The starting design was a 120-residue nanobody directed at a bacterial Appr-1-p processing protein, and it sat against a mostly helical patch of that target. All structures here were computed, and each effect on binding was judged from a model's assessment of the interface, with nothing measured.

Target sequence: MKKINYLKGDATNPPTKGNKIITHICNDIGGWGKGFVVAISKKWKQPEKEYREWFKSNENFKLGEIQIVQVETDIWVCNMIAQHKIMTSSNGVPPIRYDALEECLEKLTHKALKLNAEVHMPRIGCGLAGGKWEEIEPIIEKTLLRYDVSVYVYDFE

Starting nanobody, numbered sequentially along the chain: EVQLLESGGGEVQPGGSLRLSCAASGFTVSDYLSSWYRQAPGKQREWVSEIKRSGTTEYAESVKGRFTISRDNAKNTLYLQMSSLRAEDTAVYYCAKFTIGRSEGLDLHWGQGTLVTVKP

The two are predicted to dock like this:
Amino acid sequence: MKKINYLKGDATNPPTKGNKIITHICNDIGGWGKGFVVAISKKWKQPEKEYREWFKSNENFKLGEIQIVQVETDIWVCNMIAQHKIMTSSNGVPPIRYDALEECLEKLTHKALKLNAEVHMPRIGCGLAGGKWEEIEPIIEKTLLRYDVSVYVYDFE
Amino acid sequence: EVQLLESGGGEVQPGGSLRLSCAASGFTVSDYLSSWYRQAPGKQREWVSEIKRSGTTEYAESVKGRFTISRDNAKNTLYLQMSSLRAEDTAVYYCAKFTIGRSEGLDLHWGQGTLVTVKP
Repeated sequence: MKKINYLKGDATNPPTKGNKIITHICNDIGGWGKGFVVAISKKWKQPEKEYREWFKSNENFKLGEIQIVQVETDIWVCNMIAQHKIMTSSNGVPPIRYDALEECLEKLTHKALKLNAEVHMPRIGCGLAGGKWEEIEPIIEKTLLRYDVSVYVYDFE
Repeated sequence: EVQLLESGGGEVQPGGSLRLSCAASGFTVSDYLSSWYRQAPGKQREWVSEIKRSGTTEYAESVKGRFTISRDNAKNTLYLQMSSLRAEDTAVYYCAKFTIGRSEGLDLHWGQGTLVTVKP
């Protein structure tokens, strides 16, 4: 089984050749304005546009669903709905939904195999989403890595 | 036990045709997404075609118009009809069953493969 490749750098500018899917966590309320999505929108407009259209249409716009948006000949952006709202609830429940993330990564595994693509991501779910990498890393391992999809995780310099 | 057994490979001249079969046991082929992949020597495995539960089909650009995926539910068998074969189609062909969803989780089963050789 492959291991995650940890890199320093910008996940929107992957250094590898071949087909690439850049993936990130979206909320289920149509928000797109803070964090990694800003870097995506600075480089490509279409992922934000399609996410907002998906929210407005409300066709399968729910936790566990993904949307794949081609932005260059060999680059796609995957919008994964794996976060409920944007704030920790009054009961202390953070926005991250690990079971929804797992469903998203299962669907992404199928797409990556089909495209013969590597997956590139920031430290998804960490920060305001309230996720812990020790909970997220095993989910990546039992989905993408289990089926021999190469994964690159980017930390800031 | 889930099993996928490919057959129908062999040697063929350029421009020729072959039909690959994938006999399924341990599950009903029409209940799942089924696909064909191929792997040439020294190359990465590449997706060729899929048929969804709905019956909707999709093809890699390199095989569109030449290959047809189908299934026979009475025989529980997946097919790949290949025509206008070219040297670059030489590969081991694999069928695959793909399961996605919370109740079943992610599960991917491969067959053992069948070799297709397109000779010059």

The binder's CDR3 supplied most of the nonpolar contact. F98 lay against target H110 and L113, I100 against target E106, K107 and H110, and L106 and L108 both reached target Y147. From CDR2, E50 and E58 formed salt bridges with target K114. In the framework, W47 packed against that same lysine, Y37 met target L113, and Q44 hydrogen-bonded to N116 in a target loop. Each step was made on the template, meaning the best design up to that point.

## Step 1: I100R

I100R reduced predicted binding. The isoleucine had rested against target E106, K107 and H110, whereas arginine only grazed K107. Binder F98 also lost touch with target L113, and binder L106 with target T143. A long, positive side chain probably fitted poorly beside a target lysine. The starting design remained the template.

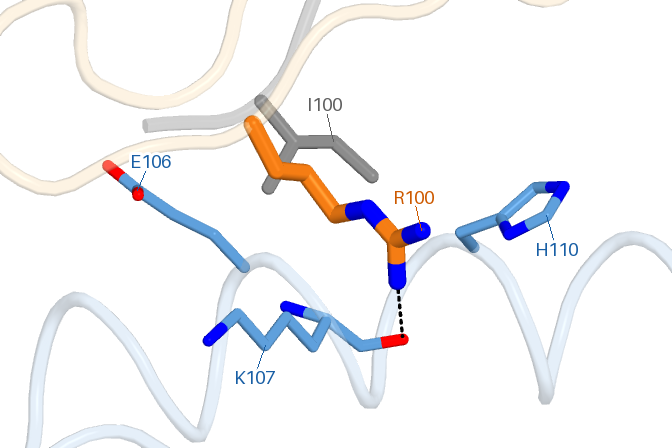
I100R beside target E106, K107 and H110, with the old side chain in gray, the new one in orange and target residues in blue. The close-ups each come from a single predicted structure, whose polar contacts are dashed; the text follows the consensus of the predictions, so the two can differ.

## Step 2: E50T/R102N

With E50T/R102N, predicted binding was greatly reduced, and the pair was dropped. Binder E50 had hydrogen-bonded to target H110 and paired with target K114, while R102 in CDR3 had formed a salt bridge with target E103. The variant could not be placed reliably on the target. Losing charge pairing was a plausible cause, but this step could not divide the blame between the changes.

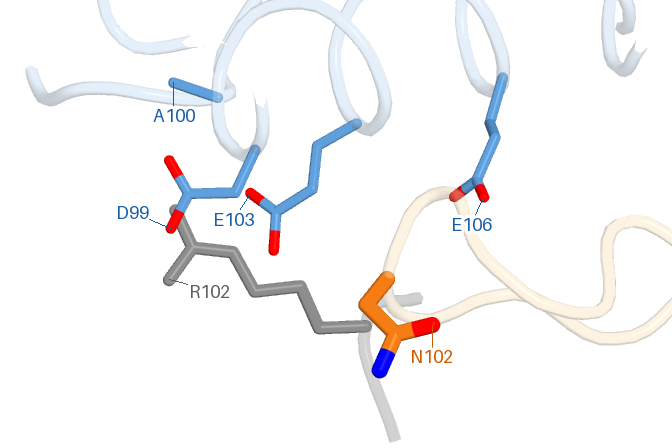
R102N, overlaid on the template's pose, near target D99, A100, E103 and E106.

## Step 3: K52Q

K52Q improved predicted binding and entered the template. This CDR2 lysine had sat close to target K114, placing like charges side by side. Glutamine made no lasting contact with the target, so the gain probably came from relieving repulsion.

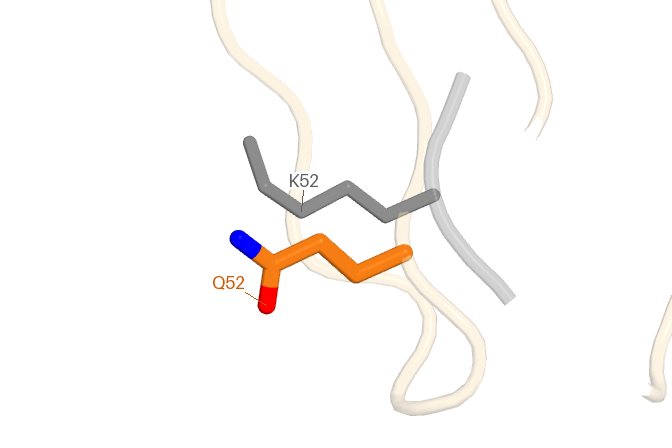
K52Q, with no target residue near enough to be drawn.

## Step 4: L108I

L108I, in CDR3, improved predicted binding and was carried forward. Both side chains packed against target Y147. Isoleucine branches closer to the backbone and may have suited the site better, but the contacts did not explain the difference.

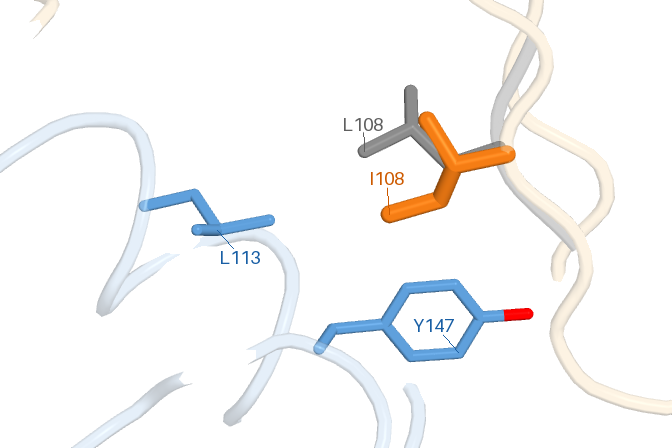
L108I with target L113 and Y147.

## Step 5: D107S

D107S left predicted binding essentially unchanged, so the template kept its aspartate. Either residue at this CDR3 position only brushed target Y147, consistent with a minor role at the interface.

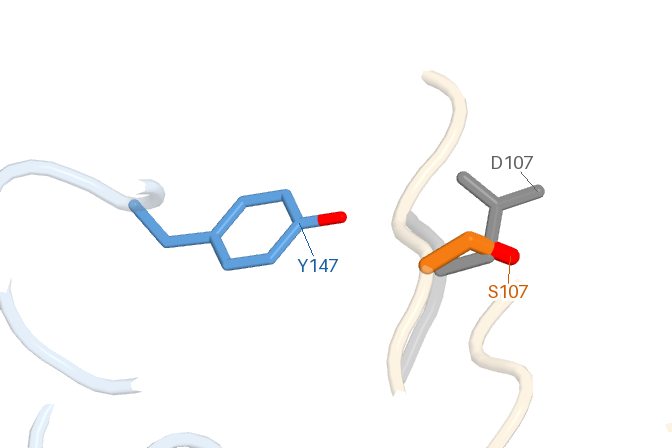
D107S next to target Y147.

## Step 6: R102K

After R102K, predicted binding was about the same, and the change was not kept. In this template, binder R102 no longer held a steady contact with the target. Lysine packed against target E103, but a backbone hydrogen bond that the template made from G101 to target E106 disappeared. The gain and loss may have offset each other.

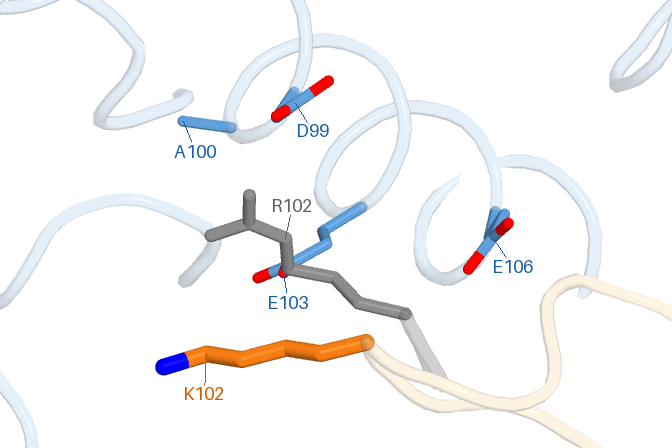
R102K with target D99, A100, E103 and E106.

## Step 7: L106A

L106A sharply reduced predicted binding and was set aside. The CDR3 leucine had nestled among target E106, T109, T143 and Y147, with backbone hydrogen bonds to target E106 and Y147. With alanine, no dependable binding arrangement emerged. Alanine has the same backbone groups, which suggests that the leucine's bulk was needed to seat this part of the loop.

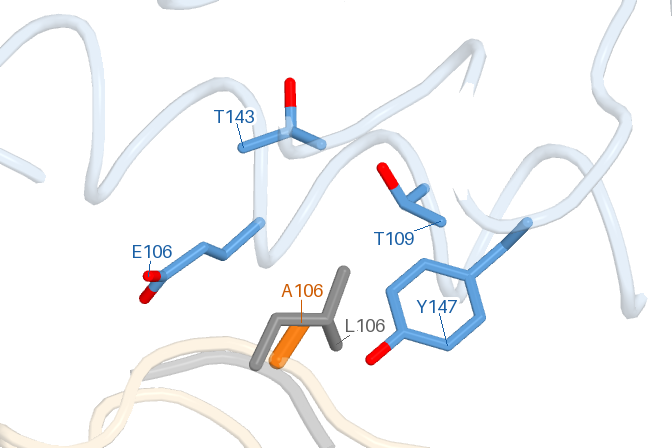
L106A among target E106, T109, T143 and Y147.

## Step 8: R53E/D107S

Together, R53E/D107S improved predicted binding, and both changes joined the template. Position 53 in CDR2 had no persistent target contact before or after, and binder S107 skimmed target Y147 as the aspartate had. In the framework, Q44 let go of target N116, and R45 gained a backbone hydrogen bond to it.

Because D107S alone had been neutral on the same template, the benefit probably depended on R53E, by itself or in combination. A more negative CDR2 might suit the region around target K114, though no direct contact showed this.

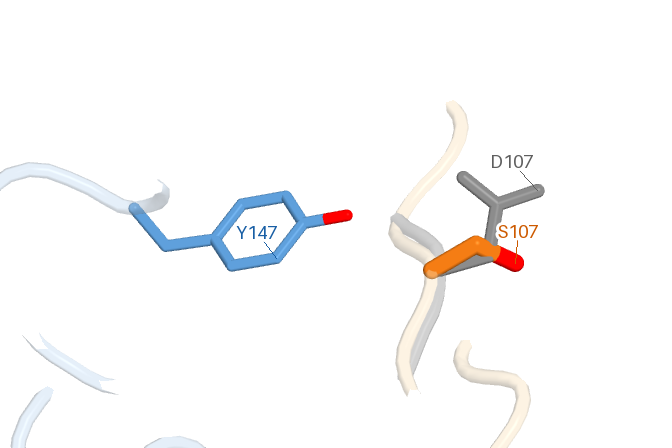
The D107S change of the pair, beside target Y147.

## Step 9: G101L

G101L reduced predicted binding by a wide margin, and glycine stayed. Its backbone hydrogen bond to target E106 was lost, and leucine found no stable contact in exchange. Binder L106 also left target T143, while target N116 switched from binder R45 back to Q44. Glycine permits backbone angles that other residues resist, and CDR3 may have needed that freedom.

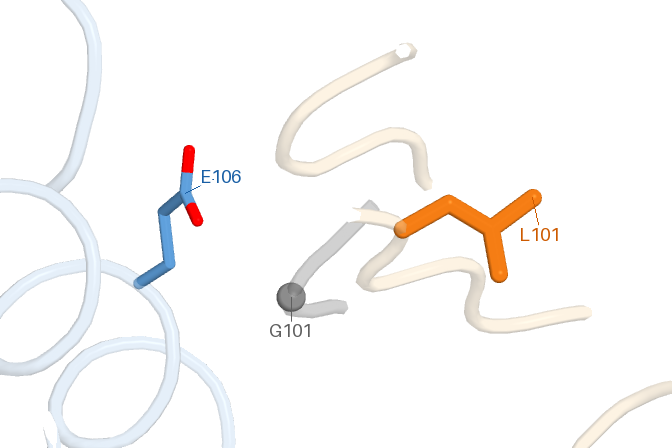
G101L near target E106.

## Step 10: I100S

With I100S, predicted binding was strongly reduced, so the template stood. Serine kept none of the isoleucine's packing against target E106, K107 and H110, and target N116 again traded binder R45 for Q44. Since both a small polar residue and a long charged one had fared worse here, the position appeared to favor nonpolar bulk.

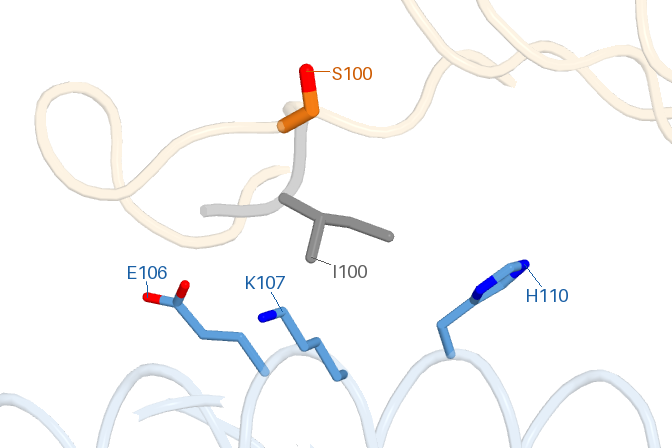
I100S with target E106, K107 and H110.

## Step 11: E104S

E104S made no appreciable difference to predicted binding and was not adopted. Neither glutamate nor serine engaged the target steadily, so this CDR3 charge seemed dispensable.

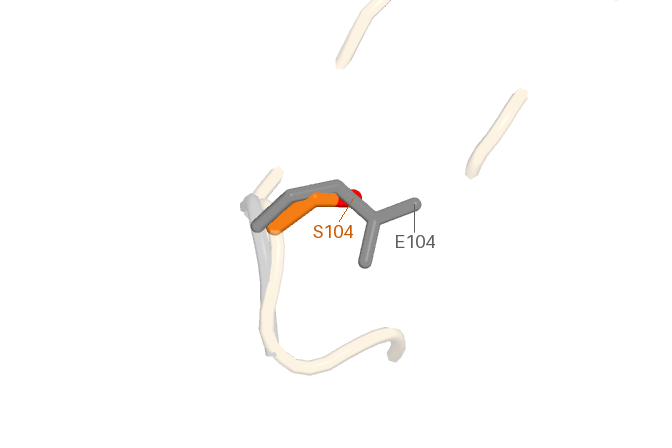
E104S, with no target residue close enough to show.

## Step 12: E50Y

E50Y greatly reduced predicted binding and was discarded. The glutamate had hydrogen-bonded to target H110 and both packed against and formed a salt bridge with target K114. The tyrosine variant's position on the target was too uncertain to interpret. This step tested position 50 alone and agreed with step 2 in suggesting a need for the acid, although tyrosine's size may also have mattered.

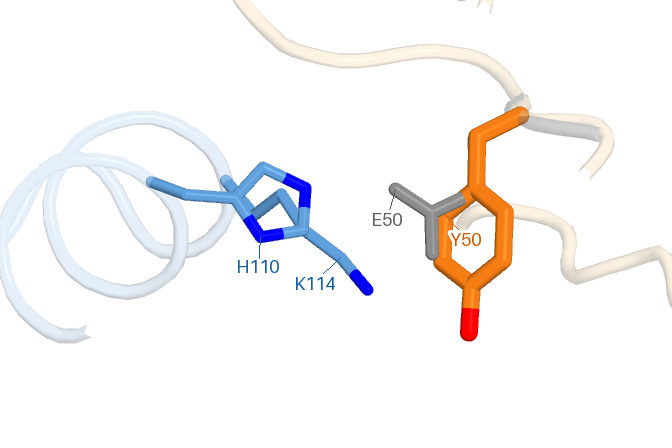
E50Y, overlaid on the template's pose, with target H110 and K114.

## Step 13: F98N

Under F98N, predicted binding was much reduced, and phenylalanine was retained. Its ring had lain across target H110 and L113, while asparagine offered only a hydrogen bond to H110. Binder Y37 lost target L113 as well, and the backbone bonds from binder R45 to target N116 and binder G101 to target E106 vanished. The new polar contact apparently could not replace a broad packing surface.

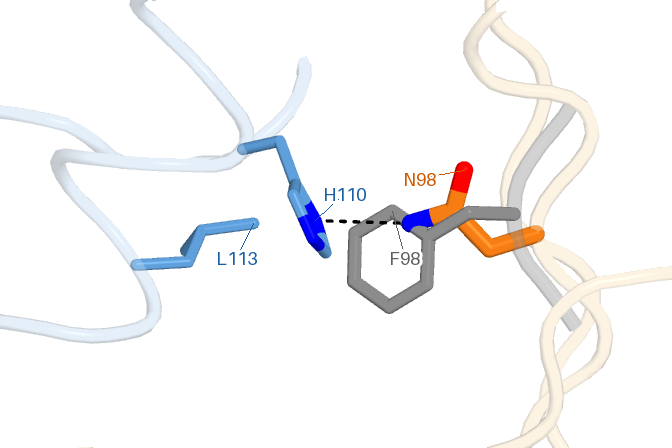
F98N with target H110 and L113.

## Step 14: G105Y

G105Y steeply reduced predicted binding, leaving the template as it was. Both residues made only glancing contact with target E106, but binder I100 stopped packing against that glutamate and binder G101 lost its backbone bond to it. Target N116 also returned from binder R45 to Q44. The large side chain probably reshaped CDR3, harming contacts made by its neighbors.

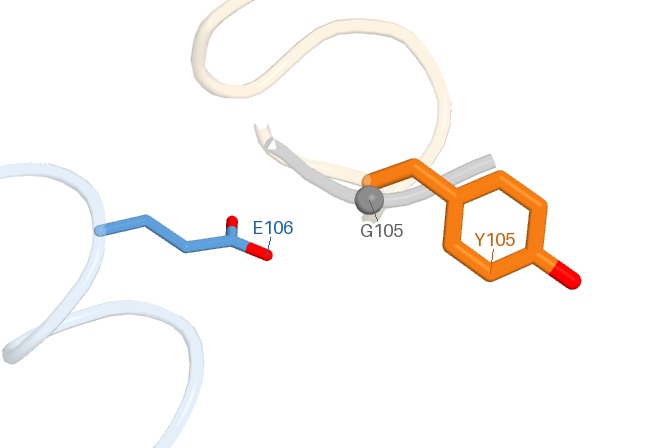
G105Y near target E106.

## Step 15: L33V/G101T

L33V/G101T left predicted binding greatly reduced, and neither change was kept. In CDR1, L33 had packed against target H110, which the shorter valine scarcely reached. Threonine at binder position 101 lost the backbone bond to target E106. Binder I100 also slipped from target H110 and binder L106 from target T143, and binder Q44 replaced R45 at target N116. The resemblance to G101L made G101T a likely contributor, but the two effects were not separated.

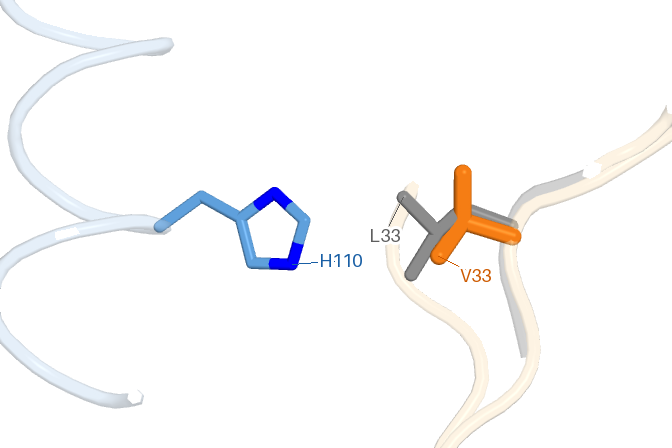
The L33V change of the pair, beside target H110.

## The final design and what the target favors

The best design was the template from step 8, carrying K52Q/R53E/D107S/L108I. Its predicted binding was greatly improved over the start, and its interface was modelled with confidence.

Final sequence: EVQLLESGGGEVQPGGSLRLSCAASGFTVSDYLSSWYRQAPGKQREWVSEIQESGTTEYAESVKGRFTISRDNAKNTLYLQMSSLRAEDTAVYYCAKFTIGRSEGLSIHWGQGTLVTVKP

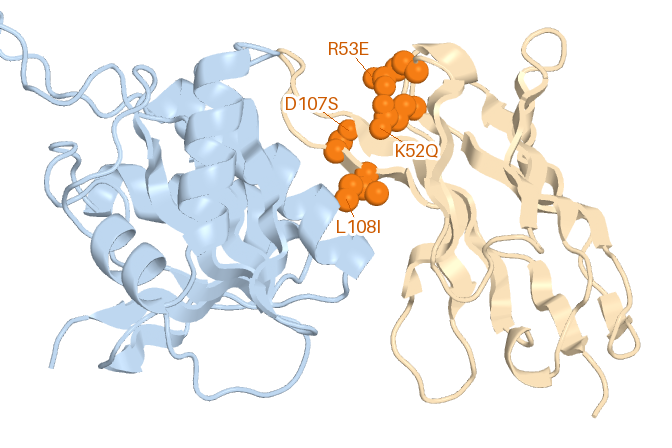
The whole final complex, with the target in pale blue, the binder in pale orange and side chains that differ from the start as orange spheres.

The predictions favored a binder that covered the target's helices with nonpolar CDR3 side chains: an aromatic ring at 98 over target H110 and L113, isoleucine at 100, leucine at 106, and isoleucine at 108 against target Y147. Binder L33, Y37 and W47 added packing, though none was tested alone. Around target K114, the favored binder had acids at 50 and the untested 58, neutral glutamine at 52, and glutamate at 53 in the company of serine at 107.

Binder positions 102, 104 and 107 tolerated the changes tried. The predictions argued against placing positive charge near the target's lysines, replacing binder E50, making the residues at 98, 100 or 106 small or polar, and putting bulky side chains in place of the CDR3 glycines at 101 and 105.